# Fitting a nanobody to an inhibitor I9 domain

One leucine stands out on a helix of the target, with the binder's own leucines gathered around it and a strand running alongside. The target is the inhibitor I9 domain of subtilisin-like protease 10 from Arthroderma otae, and the binder is a nanobody. All structures and binding effects described here come from prediction, not measurement.

Target sequence: SYIVVLKNDISSDDFKSHVAWATGVHNANVAKRDVPLAGMQRTFEMDIFKGYSGAFDRATLDDLLKNEQVDYIEPDRM

Starting nanobody: QVQLVESGGGLVQAGGSLRLSCAVSGRILSISTLGWFRQAPGKEREFVATIRTSDDSTLYADSVKGRFTISRDTAKNMVFLQMNSLKIEDTALYYCAVLLLNDPDLYRRPEGYNYWGQGTQVTVSS

Here is the predicted structure of the unmutated complex.
Amino acid sequence: SYIVVLKNDISSDDFKSHVAWATGVHNANVAKRDVPLAGMQRTFEMDIFKGYSGAFDRATLDDLLKNEQVDYIEPDRM
Amino acid sequence: QVQLVESGGGLVQAGGSLRLSCAVSGRILSISTLGWFRQAPGKEREFVATIRTSDDSTLYADSVKGRFTISRDTAKNMVFLQMNSLKIEDTALYYCAVLLLNDPDLYRRPEGYNYWGQGTQVTVSS
Repeated sequence: SYIVVLKNDISSDDFKSHVAWATGVHNANVAKRDVPLAGMQRTFEMDIFKGYSGAFDRATLDDLLKNEQVDYIEPDRM
Repeated sequence: QVQLVESGGGLVQAGGSLRLSCAVSGRILSISTLGWFRQAPGKEREFVATIRTSDDSTLYADSVKGRFTISRDTAKNMVFLQMNSLKIEDTALYYCAVLLLNDPDLYRRPEGYNYWGQGTQVTVSS
């Protein structure tokens, strides 16, 4: 799993739009490659931190990394 | 989109030095990794060195430790590889690359890097 950290100045509306978009990117990539990954798992919308976690394949991660709202992506440590 | 252009390769005698440069253009993330890799004829592309953009922490292949130094000029978006005490076995095509995903398990793995330059040839003669 990975944590996607968004830029802190993203609005609540843009955050919700981003999460919907990211879910769609995952669904399209899973359908194309028949990969059994769950995708979006949790969202975090706090004053000092906005992001989400999920089980994303590398194709999805590469698509998310191109989005200007993404600050960085790193592994979700257990 | 990220573009990388290497320069500074050439012919050098064993024991000599070269400094490679990599011009990086386009968007990189707040925590990304810049790396140098090399490929000798008939061999797989191998890890040489990395530098992380957030804190300039570095990692080197054992074969180059103490001889090579990776560094950055953040104002000019440049990455450098200072190569000293060159050996014949350092002869290779040297590549600059960017890993956008902040995953340390991928630092040494060429297949994890997102964007690559075309390479610059380093030839070390006896």

Residues are numbered sequentially along each chain, not by an antibody scheme. Every substitution is in the binder, and each mutant is built on and compared with the baseline, the best design so far.

## The strand and its surroundings

Q: In CDR1, I31 rests against target Y72. Does I31R improve or worsen predicted binding?

A: It improves it, and the mutant becomes the baseline. Arginine keeps the packing, hydrogen-bonds to Y72 and forms a salt bridge with target E74. Its long stem and charged tip probably suit an aromatic ring beside an acid.

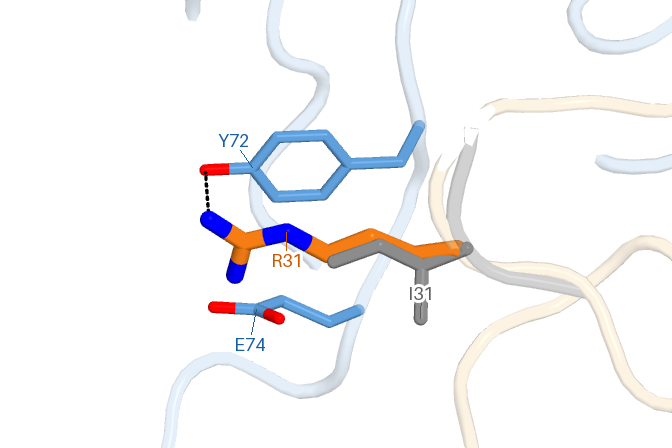
I31R beside target Y72 and E74, with the old side chain gray, the new one orange and target residues blue. Throughout, dashed lines are the polar contacts of just the one model drawn; the discussion ignores those that don't recur across predictions.

Q: N102, in CDR3, pairs its backbone with target I73 and both touches and hydrogen-bonds to E74. Does N102Y weaken the modelled interaction?

A: Yes, greatly. Backbone pairing and packing survive, but the hydrogen bond to E74 goes, as does the one from binder D103 to target Y2. A small polar side chain seems to fit better here.

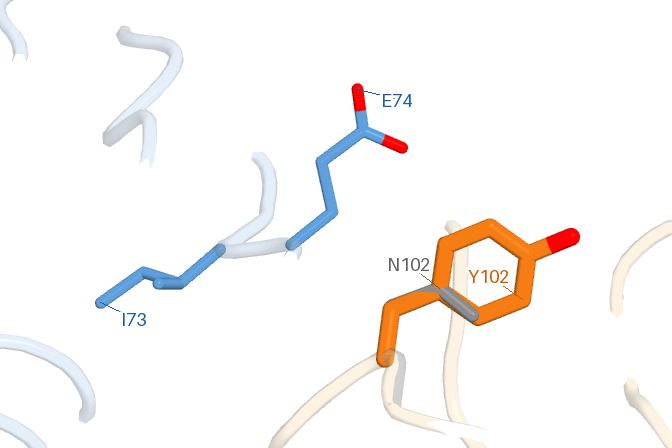
N102Y with target I73 and E74.

Q: Neighbouring D103 hydrogen-bonds to target Y2, lies against P75 and forms a salt bridge with R77. Should I expect D103Y to leave binding intact?

A: No, expect a large change for the worse. The mutant cannot be placed reliably on the target, perhaps because a bulky, neutral ring cannot replace a compact acid.

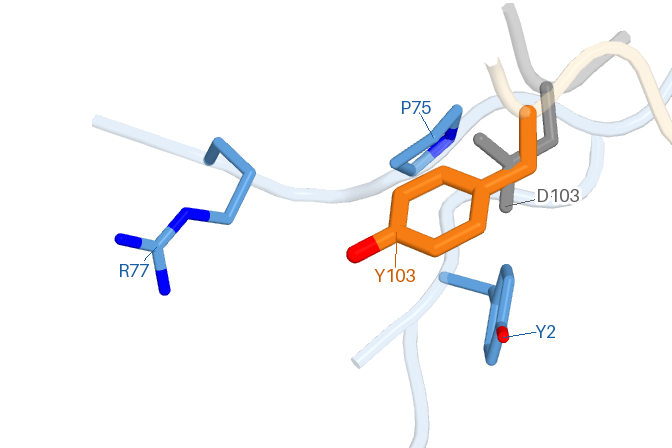
D103Y with target Y2, P75 and R77.

## The helix face and its flanks

Q: R27, in CDR1, sits near target K7, touches E68 and hydrogen-bonds to the backbone of L65, N67 and V70. L101, in CDR3, nestles among target Y2, R58, L65 and I73. After R27E with L101Y, does predicted binding go down?

A: Yes, steeply, and no dependable bound arrangement emerges. Tyrosine may crowd the leucine's niche, though the charge reversal could also contribute.

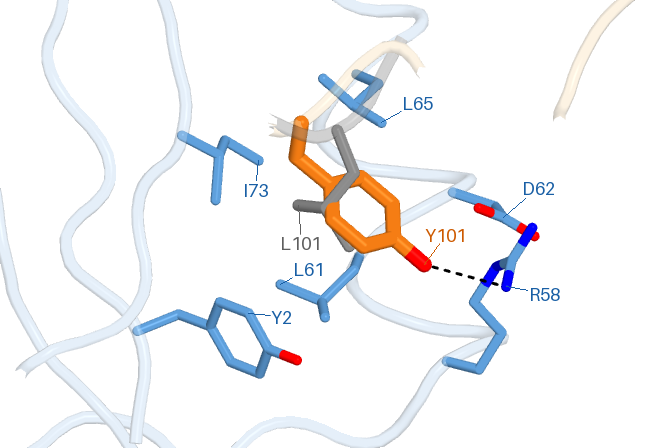
L101Y among target Y2, R58, L61, D62, L65 and I73.

Q: S30, in CDR1, hydrogen-bonds to target D71, while D103 meets target Y2, P75 and R77. How does S30T with D103Y rate: helpful, harmful or neutral?

A: Very harmful in the prediction, with the docking left uncertain. D103Y does this alone, so we learn little about threonine.

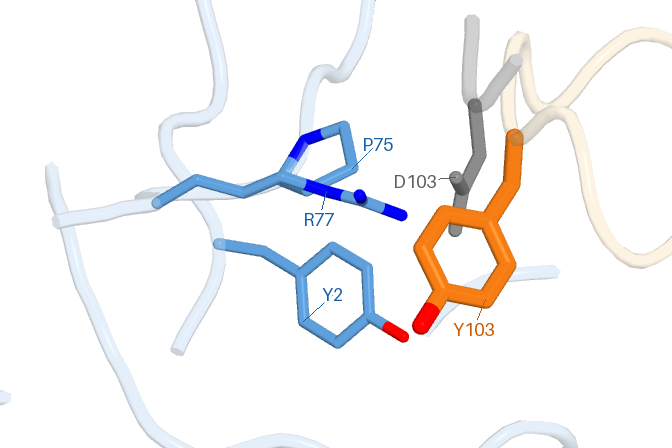
D103Y, from the double mutant, near target Y2, P75 and R77.

Q: L29, in CDR1, only grazes target L65, V70 and D71, and P110, in CDR3, has no lasting contact. Does L29P with P110A improve or worsen computed binding?

A: It improves it, and both are carried forward. P29 settles against L65, binder S30 pairs its backbone with D71, and binder L101 reaches target L61, although binder D105 loses a salt bridge with target R77. A110 stays clear of the target. Proline may steady CDR1, but neither substitution is tested alone.

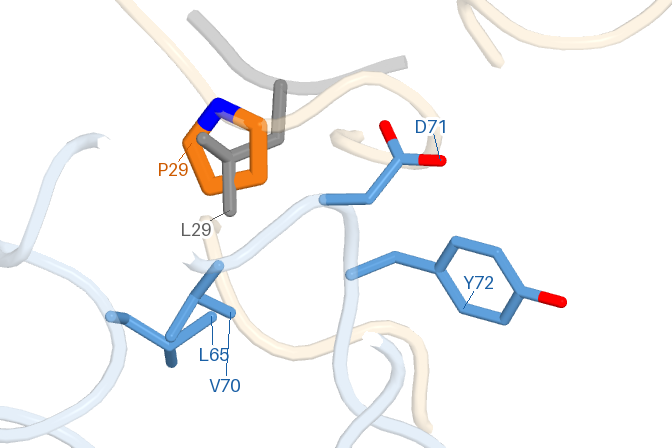
L29P with target L65, V70, D71 and Y72.

Q: L106, in CDR3, just brushes target R58. Does L106M weaken the interaction?

A: No, the modelled interaction is essentially unaffected, and the baseline stays. Methionine brushes R58 just as lightly, so a similar hydrophobic side chain probably matters little.

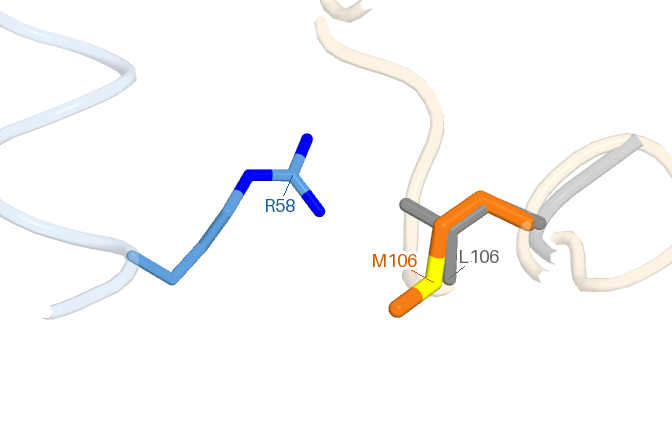
L106M near target R58.

Q: L100, in CDR3, leans on target L65, and D103 now contacts target Y2 and P75. Should I expect L100F with D103A to change binding?

A: Yes, expect it to become much worse, with no trustworthy placement. Alanine removes the acid and phenylalanine adds bulk at the helix; either could be responsible.

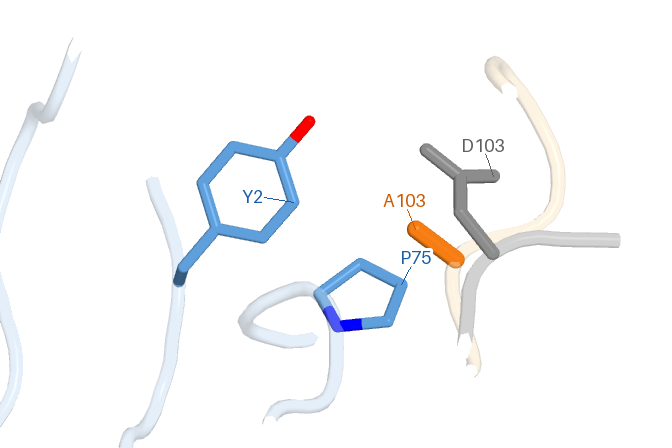
D103A with target Y2 and P75.

Q: Take D103 alone, again against target Y2 and P75. Does predicted binding drop after D103L?

A: Yes, sharply. Leucine still touches P75 but cannot hydrogen-bond to Y2. Binder L101 also loses Y2, and binder N102 loses its hydrogen bonds to target I73 and E74. Since leucine is close to aspartate in size, the polar group appears to help position this whole stretch.

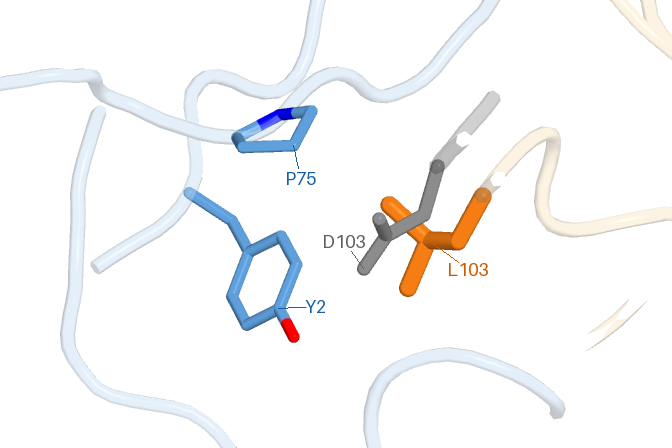
D103L with target Y2 and P75.

Q: L101 lies among target Y2, R58, L61, L65 and I73, while Y115, in CDR3, skims target K66. Does L101K with Y115G help, hurt or neither?

A: It is predicted to hurt badly, and the complex becomes uncertain. A charge in that largely hydrophobic niche is a plausible cause, though losing the tyrosine may also disturb the loop.

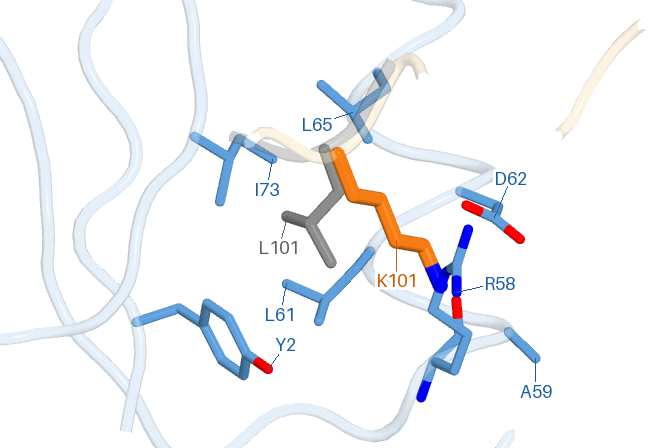
L101K laid onto the earlier design's pose, with target Y2, R58, L61, L65 and I73.

Q: In CDR3, L99 makes glancing contact with target R58, and L100 rests on target L65. Does L99E with L100M improve or worsen modelled binding?

A: It worsens it. M100 keeps L65, but E99 finds no stable partner. Binder P29 shifts from L65 to target Y72, and binder R27 loses its hydrogen bond to target V70. Binder D103 regains target R77, apparently without compensating. The cause may be a rearrangement of the loops.

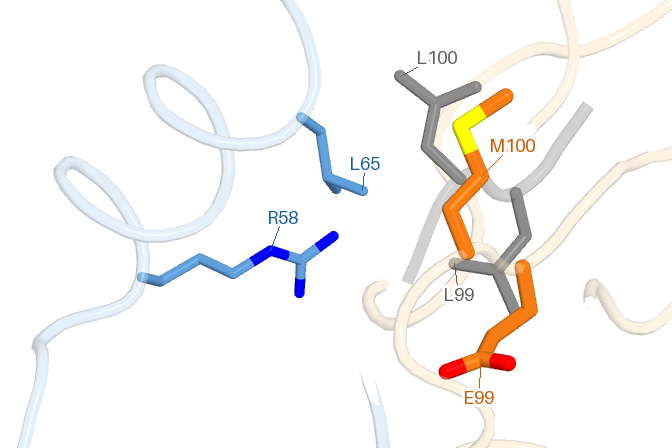
L99E and L100M with target R58 and L65.

## Where CDR1 and CDR3 meet the site

Q: R27 touches target E68, hydrogen-bonds to the backbone of L65 and V70, and lies near the like-charged K7. Does R27H weaken the predicted interaction?

A: No, it is about the same, and the baseline keeps arginine. Histidine retains only the E68 contact, and binder D103 loses its hydrogen bond to target Y2. Relief from repulsion may offset these losses, or those bonds may individually be worth little.

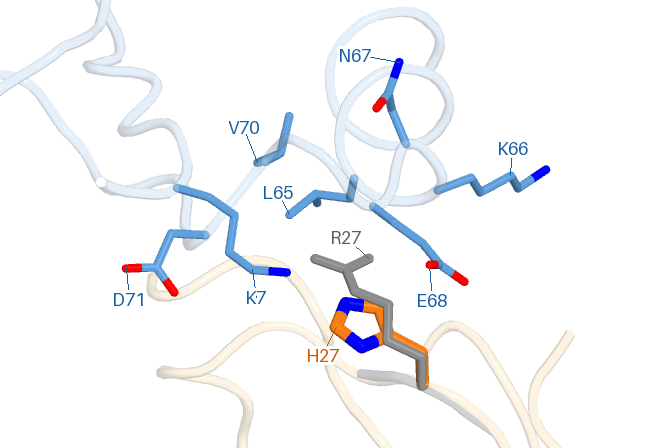
R27H near target K7, L65, E68 and V70.

Q: R31 engages target Y72 and E74, and Y115 lightly touches target K66. Should I expect R31V with Y115F to leave binding intact?

A: No, expect a heavy loss. Valine still touches Y72, but the hydrogen bond and salt bridge vanish, and F115 has no persistent contact. This fits the earlier benefit of arginine, although the two substitutions cannot be separated.

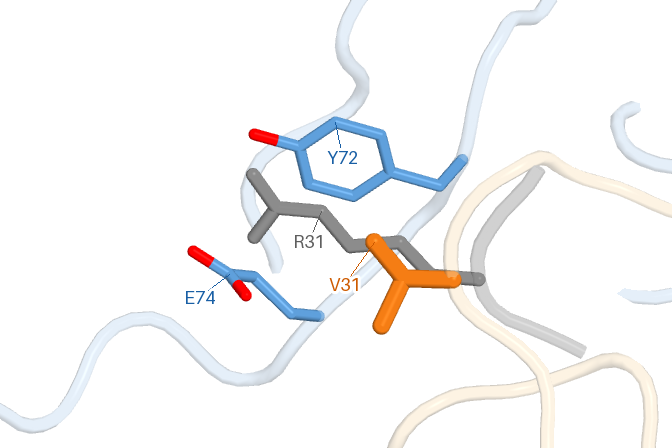
R31V with target Y72 and E74.

Q: P29 sits on target L65, and R31 holds target Y72 and E74. With P29H and R31W together, does computed binding fall?

A: Yes, a long way. H29 hydrogen-bonds to the backbone of target L65, V70 and D71, yet binder S30 loses its backbone pairing with D71. W31 keeps only the packing on Y72. The new bonds seem a poor trade for the pairing and salt bridge.

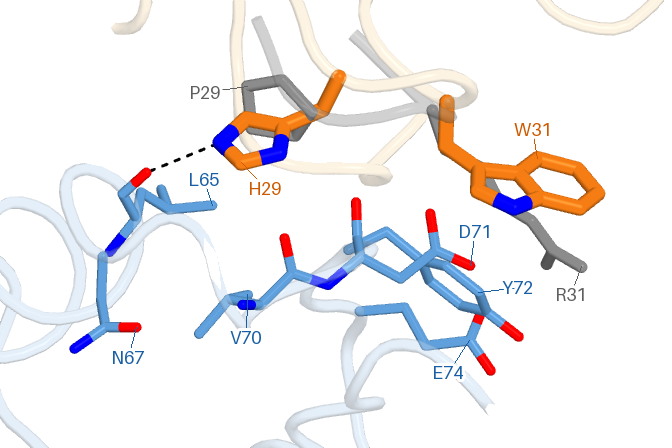
P29H and R31W with target L65, V70, D71, Y72 and E74.

Q: L101 fills the niche between the target's helix, Y2 and I73, and L106 grazes target R58. How does L101E with L106Y rate?

A: It hurts predicted binding severely, leaving no credible docking. Burying an acid among hydrophobic residues is probably costly even with R58 nearby, though L106Y may share the blame.

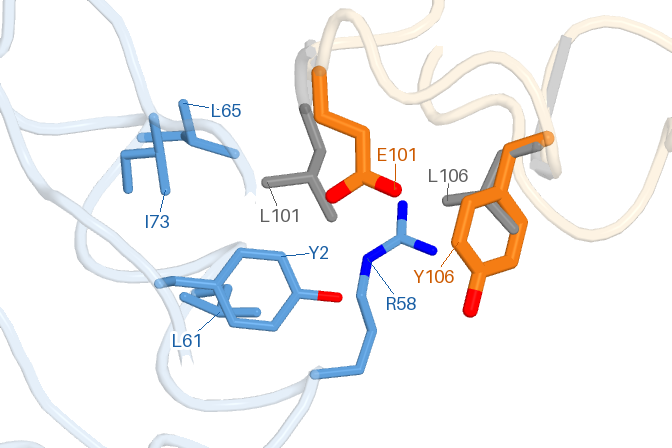
L101E and L106Y laid onto the earlier design's pose, with target Y2, R58, L61, L65 and I73.

Q: S30 hydrogen-bonds to the backbone and side chain of target D71, and D103 meets target Y2 and P75. Does S30T with D103G improve or worsen predicted binding?

A: It worsens it greatly, and the binder's position is unresolved. Glycine removes the acid and may loosen CDR3. Threonine's own effect remains unknown.

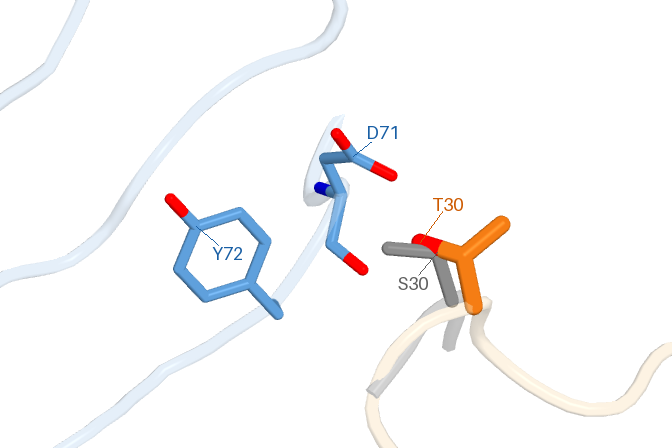
S30T laid onto the earlier design's pose, with target D71 and Y72.

## The rim and the strand edge

Q: Neither S54, in CDR2, nor Y107, in CDR3, keeps contact with the target. Does S54G with Y107L weaken the interaction?

A: No, the predicted interaction tightens, and this becomes the baseline. Neither new residue engages the target, so contacts do not explain the gain.

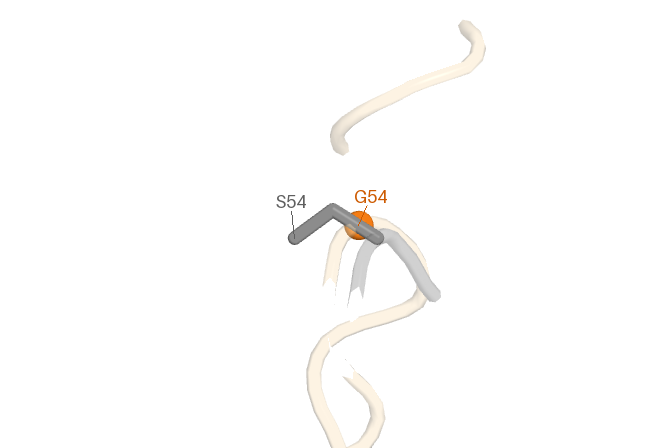
S54G, with no target residue close enough to be drawn.

Q: R31 binds target Y72 and E74, and N102 binds target I73 and E74. Should I expect R31G with N102Y to change binding?

A: Yes, expect a large decline. G31 loses touch with the target, and Y102 merely brushes I73, E74 and P75. Binder S30 loses a hydrogen bond to target D71, and binder D103 slips off P75. Removing both partners of E74 probably loosens the hold along the strand.

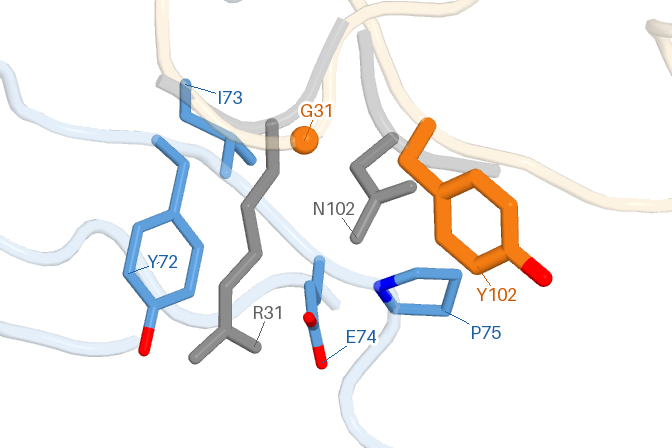
R31G and N102Y with target Y72, I73, E74 and P75.

Q: R27 now touches target E68 and lies near K7, while R31 still holds target Y72 and E74. After R27E with R31M, does modelled binding go down?

A: Yes, plainly. E27 hardly reaches K7 and leaves E68, while M31 keeps only the packing on Y72. Any relief from repulsion seems outweighed by the lost contacts.

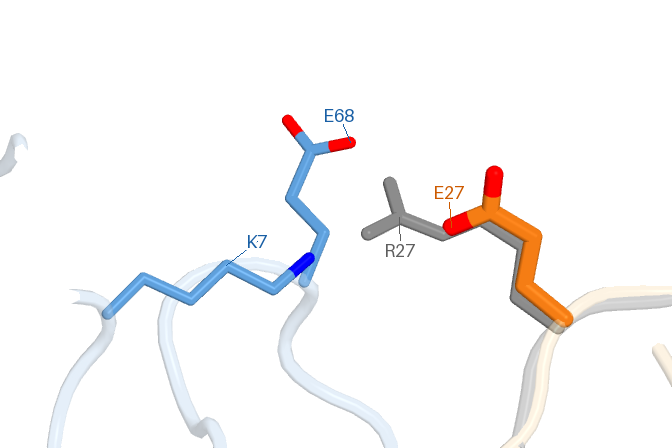
R27E with target K7 and E68.

## What this target wants

The best design carries L29P, I31R, S54G, Y107L and P110A. It is predicted to bind far better than the start, with a confidently modelled interface.

Final nanobody: QVQLVESGGGLVQAGGSLRLSCAVSGRIPSRSTLGWFRQAPGKEREFVATIRTGDDSTLYADSVKGRFTISRDTAKNMVFLQMNSLKIEDTALYYCAVLLLNDPDLLRRAEGYNYWGQGTQVTVSS

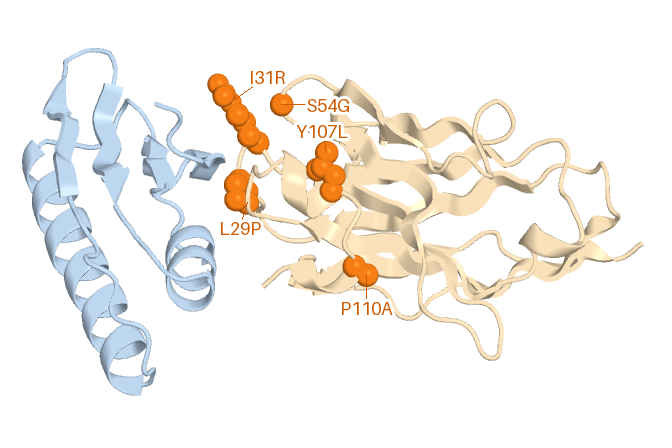
The final complex, with the target pale blue, the binder pale orange and side chains that differ from the start as orange spheres.

Along the target's strand, the predictions favor polar partners: binder S30 against D71, an arginine at 31 spanning Y72 and E74, and a compact asparagine at 102 meeting I73 and E74. They favor aspartate at 103, beside target Y2 and P75; every mutant that replaces it fares far worse.

On the helix, they favor aliphatic packing around target L65 from binder L100, L101 and P29, though proline's gain is shared with P110A. Binder G112 and N114 hydrogen-bond to target R58 and D62, but are never varied. Position 27 tolerates histidine, and 106 methionine.

The predictions argue against tyrosine at 102 and uncharged replacements at 103. On the evidence of double mutants, they also argue against giving up the arginine at 31 or putting a charge or an aromatic ring at 101.